# Mutating a helical minibinder against a Microbacterium DUF3892 protein

The target, a DUF3892 domain-containing protein from Microbacterium (possibly one domain of it): MTLQVMAVRKDHDGNITHLRGAGWEATIERVIGDIDAGRYRYIVLVGGQAADVFVAPATTYWKQHLRTTADTTTRNTLDALPLFSSKDV

The starting design, a 92-residue minibinder: SQNLTPEEQEYFVRRAQVLAQNLREIIEAIKKVKKEPKSEKRRRFLRELKRVFRRELRKMERNLKLLKPKQRRKWLKEMRRLFREFLREVRN

Modelled complex:
């Protein structure tokens, strides 16, 4: 089953904490678990093209986070998505 | 024979590619930390990176079971190459 990410929520430091699509909302921890287990395929649309969402592992300089196949070294396409707040739930 | 659709098969091939890139990035992080002066902090970072690598490797192993034989052989060879490189870096 494929879910499209349409918006994100971020904490004070700009880290993504929640993701949202049509009829669903999930914590980043749930999305990571879904990807790792292969339960769901998550995508984002970039110029009308589907880009897969994958888990980037933690290193000494980076926390575990999400990236897409459309990301570059300087751009994270998930960061460019519309923001939502907890009041929208 | 895993009853995966062609789309699902293509997804798990792309996932293998991403997991391999993740393993490479962890190896590069190990190399960078090894350049720092020896310290308890450095030792702790290396220990954590080793654990992260092994966890990512297990994800790759599970993913390979979902690939068709030709793709499984290709990515198994690459996974083995990355594991050998990891062992070289962590040996000292």
């Amino acid at each position: 089953m494929t879910l499209q990410v349409m918006a994100v929520r971020k904490d004070h430091d700009g880290n993504i904490t929640h993701l949202r699509g049509a009829g669903w909302e999930a914590t980043i921890e749930r999305v990571i678990g879904d990807i790792d287990a292969g339960r769901y395929r998550y995508i984002v649309l970039v110029g009308g093209q589907a880009a897969d969402v994958f888990v980037a592992p933690a290193t000494t300089y980076w926390k575990q986070h999400l990236r897409t196949t459309a990301d570059t070294t300087t751009r994270n396409t998930l960061d460019a998505l519309p923001l939502f707040s907890s009041k929208d739930v | 024979s895993q009853n995966l659709t062609p789309e699902e098969q293509e997804y798990f091939v792309r996932r293998a590619q991403v997991l391999a890139q993740n393993l490479r990035e962890i190896i590069e992080a190990i190399k960078k930390v090894k350049k720092e002066p020896k310290s308890e902090k450095r030792r702790r970072f290396l220990r954590e990176l080793k654990r992260v690598f092994r966890r990512e490797l297990r994800k790759m192993e599970r993913n390979l079971k979902l690939l068709k034989p030709k793709q499984r052989r290709k990515w198994l060879k690459e996974m083995r190459r990355l594991f050998r490189e990891f062992l070289r870096e962590v040996r000292n």

The site combined a strand surface (target R41, D52, F54, V55 and R67), helical residues I35 and D36, and a loop running through P57, T59 and T60. The binder's first helix lay across the strands and reached the loop, while its second met the loop and D36.

All structures, and the direction of every change in binding, came from computation and were not checked by experiment. Each step mutated the baseline, the best design up to that point, and was compared with it.

## Step 1: V52S

Binder V52, in the second helix, only grazed target P57 and A58. Serine here was predicted to strengthen binding, and V52S entered the baseline.

S52 sat against A58 and hydrogen-bonded to its backbone, while binder K59 gained a hydrogen bond to target Q64. A small hydroxyl probably suits this spot because it can pair with exposed loop backbone, which valine's side chain cannot do.

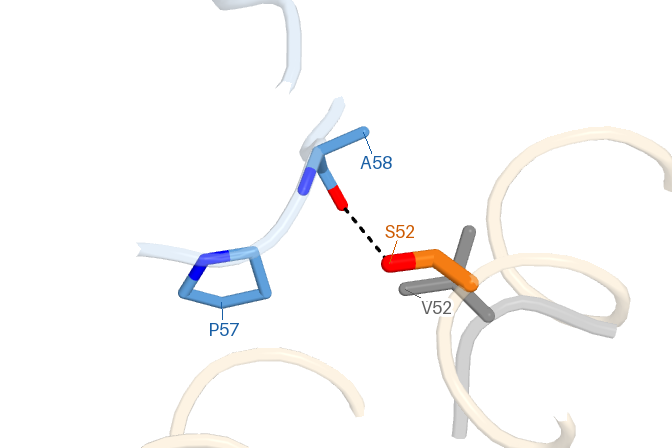
V52S beside target P57 and A58, with the old side chain in gray, the new one in orange and target residues in blue. The close-ups each come from a single predicted structure, whose polar contacts are dashed; a bond that most other predictions lack is treated as absent in the text.

## Step 2: E25P

Binder E25, in the first helix, formed a salt bridge with target R67. The proline variant ranked lower and was dropped.

P25 had no lasting contact with the target. Binder S52 also lost its packing against A58, and K59 its bond to Q64. Losing the charge pair was a likely cost, perhaps compounded by proline's tendency to distort a helix.

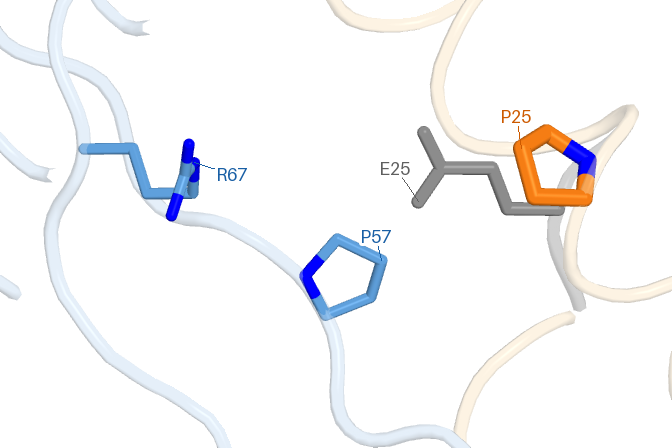
E25P with target P57 and R67.

## Step 3: Y11E

The ring of binder Y11, in the first helix, rested against target R41, D52 and F54. Glutamate was predicted to weaken binding sharply, so tyrosine stayed.

The variant could not be placed reliably on the target, leaving no new contacts to read. I would infer that the broad aromatic face mattered, and a negative charge near target D52 may have added to the loss.

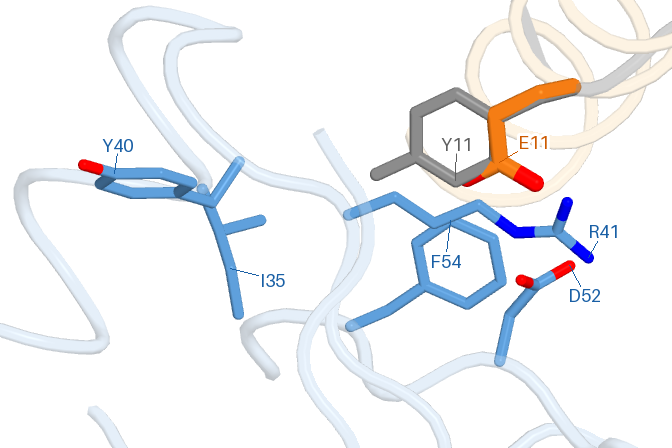
Y11E, laid onto the earlier design's pose, with target I35, Y40, R41, D52 and F54.

## Step 4: R15D

One turn along, binder R15 hydrogen-bonded to the backbone of target I35 and D36 and leaned on D36 and F54. With aspartate, the design ranked far lower and was discarded.

Its docking was too uncertain to interpret. Aspartate lacks arginine's reach and its hydrogen-bond donors, and it would bring a negative charge toward target D36, all plausible liabilities.

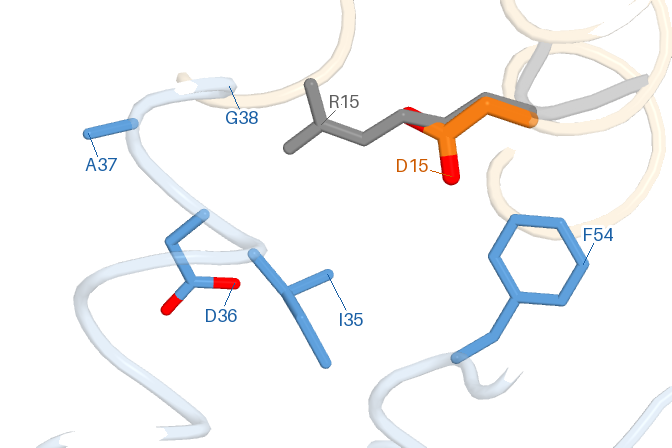
R15D, laid onto the earlier design's pose, with target I35, D36, G38 and F54.

## Step 5: R14M

Binder R14 made a salt bridge with target D52 but also lay close to the like-charged R41. Methionine left predicted binding essentially unchanged, and the baseline kept arginine.

M14 lay against D52. Elsewhere, binder R15 lost its bond to the D36 backbone and E25 its bridge to R67. Relief from repulsion may have roughly offset the lost attractions.

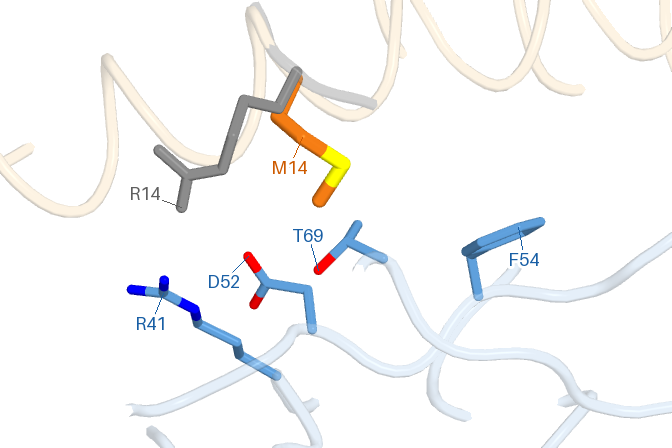
R14M with target R41, D52, F54 and T69.

## Step 6: N63V

Binder N63, in the second helix, had no consistent contact with the target. Valine ranked higher, and N63V was carried forward alongside V52S.

V63 stayed clear of the target too. Binder V33 picked up a contact with target T60, while R15 lost its bond to the D36 backbone. These distant shifts do not readily explain the gain, though an effect on the binder's own packing is possible.

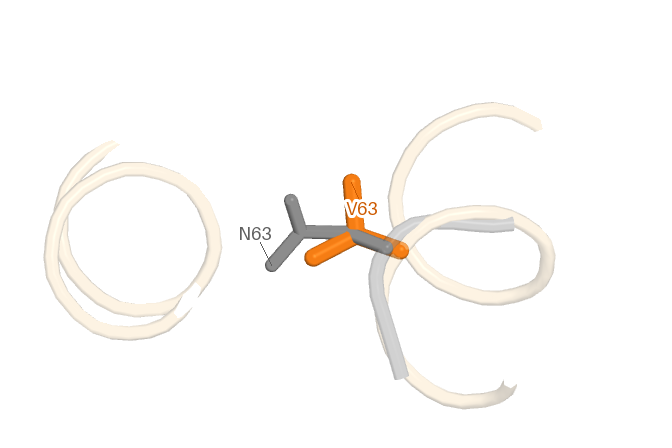
N63V, with no target residue close enough to be drawn.

## Step 7: R55H

Binder R55, also in the second helix, brushed target A58 and Q64. Histidine was predicted to weaken binding and was not retained.

H55 kept only a faint contact with Q64. Such marginal contacts explain little; arginine's length or positive charge may have helped at this edge of the site.

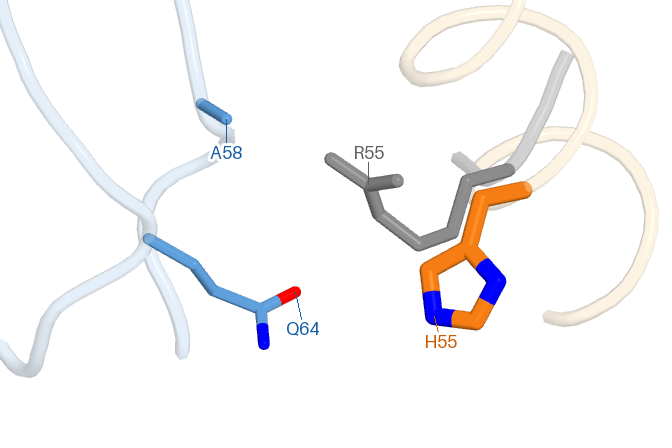
R55H with target A58 and Q64.

## Step 8: Y11Q

In this baseline, binder Y11 lay against target R41 and D52. The glutamine variant ranked far lower, and Y11 remained.

No dependable model of the complex emerged. Because glutamine is neutral, charge repulsion could not account for both this result and Y11E. Loss of the ring was the simpler common explanation.

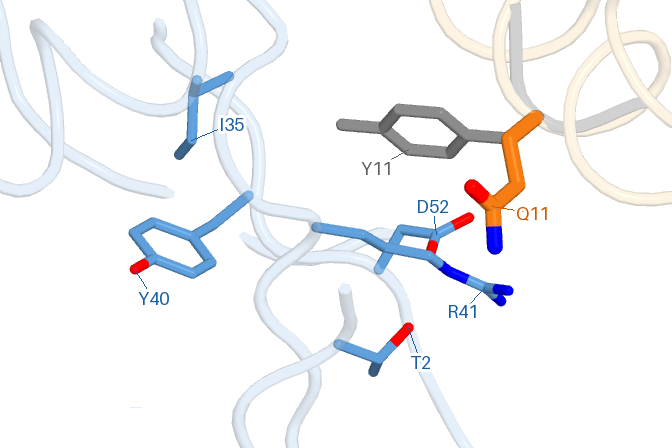
Y11Q, laid onto the earlier design's pose, with target I35, Y40, R41 and D52.

## Step 9: R15V

Binder R15 now rested against target I35 and hydrogen-bonded to its backbone. A large loss of binding was predicted for valine, which was set aside.

The binder's position on the target was again unresolved. Valine shares aspartate's shortness but not its charge, suggesting that this position needed to reach the target's backbone with a hydrogen-bond donor.

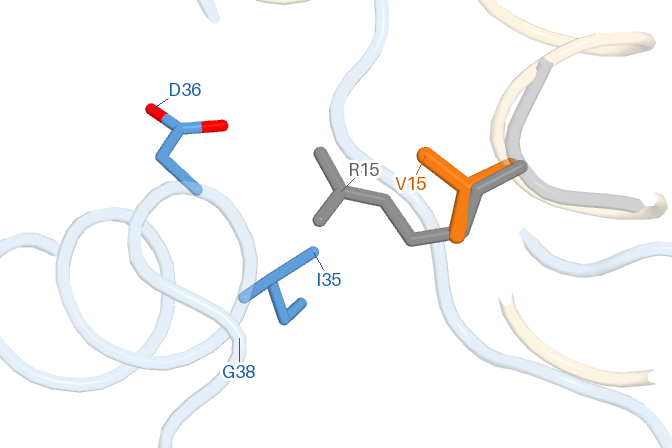
R15V, laid onto the earlier design's pose, with target I35, D36 and G38.

## Step 10: E25D

This mutation shortened binder E25, the salt-bridge partner of target R67, by one methylene. It ranked lower, so glutamate stayed.

D25 kept the charge but made no persistent contact with the target. As with proline, the bridge disappeared, which suggests that the acid needed glutamate's length to meet R67.

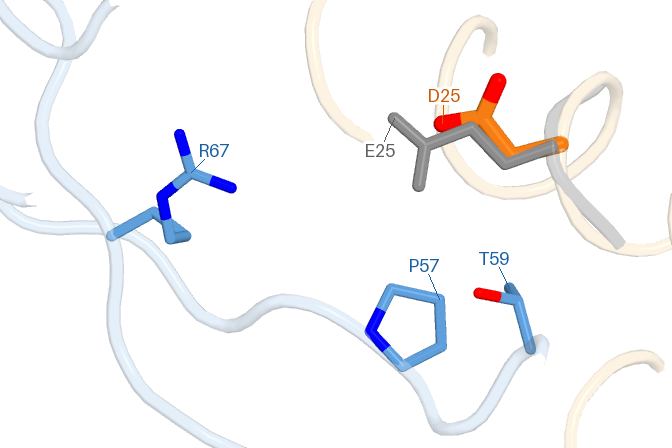
E25D with target P57, T59 and R67.

## Step 11: E7W

Near the start of the first helix, binder E7 formed a salt bridge with target R41. Tryptophan was predicted to weaken binding, and the baseline stood.

W7 found no stable partner on the target. Binder R15 gained a salt bridge with target D36, while V33 lost contact with T60. An indole can stack against arginine, but here the charge pair was apparently given up with no such replacement.

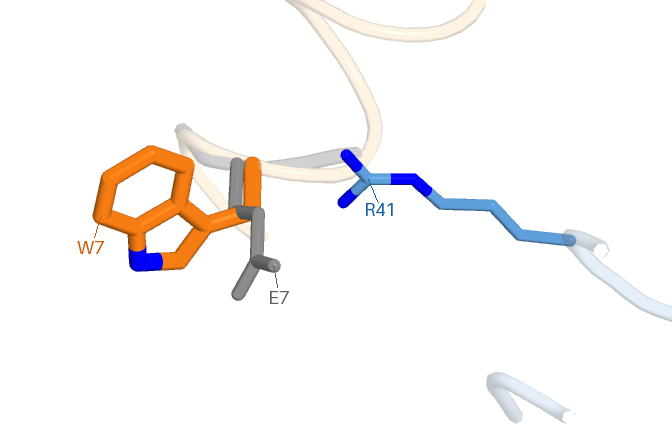
E7W with target R41.

## Step 12: S52M

Binder S52 sat against target A58 and hydrogen-bonded to its backbone. Methionine ranked far below the baseline, which kept serine.

M52 still touched A58, but without the hydrogen bond. Binder A29 gained contact with target T59, whereas V33 lost T60, E56 lost P57 and K59 lost its bond to Q64. The longer side chain probably disturbed how the helices met the loop. Together with the original valine, this argued for a small polar residue.

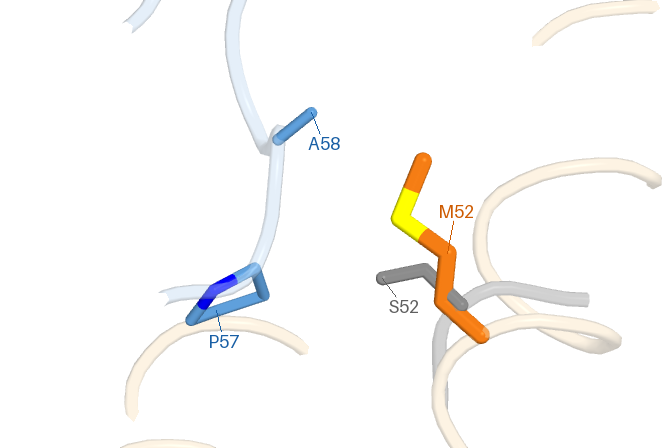
S52M with target P57 and A58.

## Step 13: R15Q

Glutamine replaced binder R15, which contacted target I35 and bonded to its backbone. The prediction was for weaker binding, and the mutation was not kept.

Q15 only skimmed I35 and F54, with no backbone bond. The loss was milder than with aspartate or valine, consistent with a longer polar side chain partly filling arginine's place while still falling short.

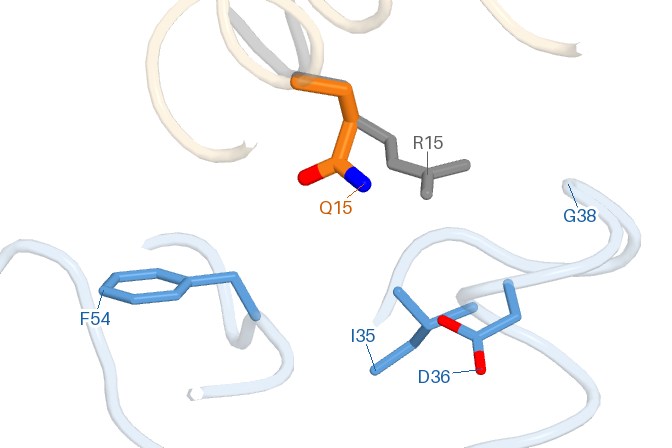
R15Q with target I35, D36, G38 and F54.

## Step 14: R15Y

Tyrosine was next in place of binder R15, with its packing and backbone bond at target I35. This design ranked lower, leaving arginine in the baseline.

Y15 preserved the hydrogen bond and lay against target F54. Binder Y11 also gained contact with F54, N22 bonded to R67, and R55 took over the Q64 bond from K59. These respectable contacts do not explain the loss. The backbone bond alone was evidently insufficient; arginine's flexibility or its charge near target D36 may also have counted.

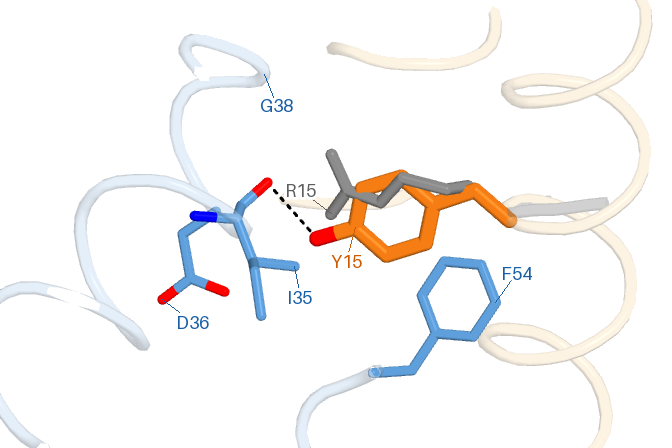
R15Y with target I35, D36, G38 and F54.

## Step 15: V18N

Binder V18, in the first helix, sat against the ring of target F54. Asparagine was predicted to strengthen binding, and V18N joined V52S and N63V in the baseline.

N18 kept that contact, and binder Y11, R14 and R15 now met F54 as well. No new hydrogen bond accounted for the gain. Exchanging branched valine for a flat amide may have let the helix settle more closely around the ring.

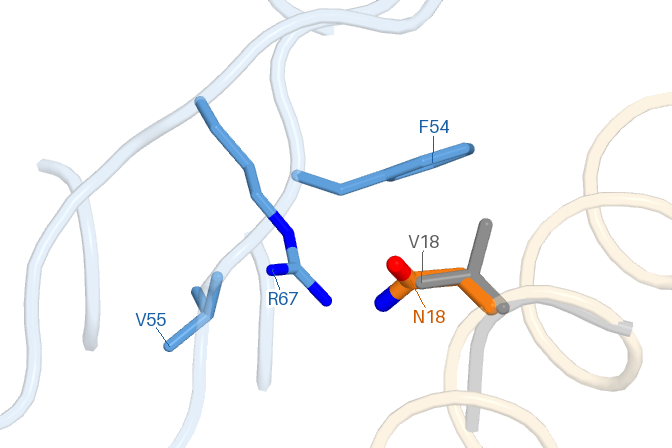
V18N with target F54, V55 and R67.

## Step 16: Y11E

Y11E was tried on the updated baseline, where binder Y11 touched target R41, D52 and F54. It ranked far lower and was rejected.

As before, the variant had no trustworthy placement. The closer fit around F54 apparently could not compensate for losing the tyrosine ring.

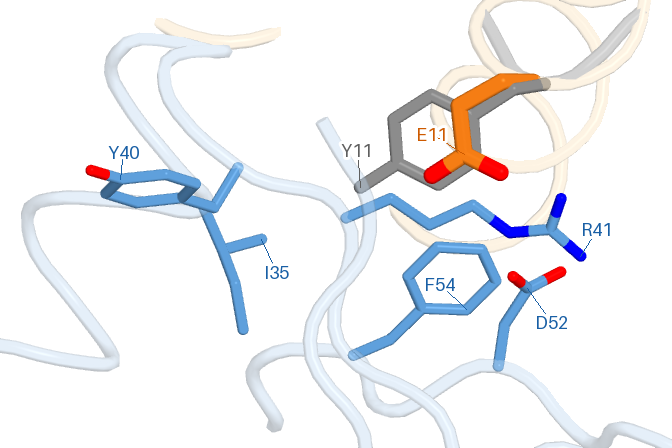
Y11E, laid onto the earlier design's pose, with target I35, Y40, R41, D52 and F54.

## The best design and what the target wants

The best design carried V18N+V52S+N63V: SQNLTPEEQEYFVRRAQNLAQNLREIIEAIKKVKKEPKSEKRRRFLRELKRSFRRELRKMERVLKLLKPKQRRKWLKEMRRLFREFLREVRN

It ranked far higher than the start, and its interface was modelled with confidence.

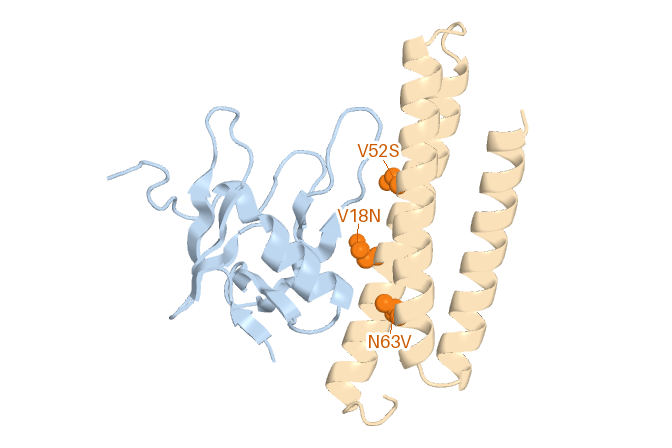
The final complex, with the target in pale blue, the binder in pale orange and side chains that differ from the start as orange spheres.

The predictions favored a first helix anchored by binder Y11 and R15. Position 11 wanted its aromatic ring over target R41, D52 and F54, and position 15 wanted arginine reaching the I35 backbone. Asparagine was preferred to valine at 18, beside F54. Glutamates at binder 7 and 25 paired with target R41 and R67, while position 14 tolerated methionine.

On the second helix, the predictions favored a small hydrogen-bonding residue at binder 52, against the target's A58 backbone. They also preferred arginine at 55 and valine at 63, for less clear reasons. Other contacts were modelled but never tested by mutation, including binder N22 with target V55 and R67, K59 with D36 and Q64, and the hydrophobic I26, V33, F45 and L49 along the loop.

The changes to avoid, by these predictions, were above all glutamate or glutamine at binder 11, short side chains at 15 and a long hydrophobic one at 52. Removing the acid at 7 or 25, or merely shortening it at 25, carried a smaller predicted cost.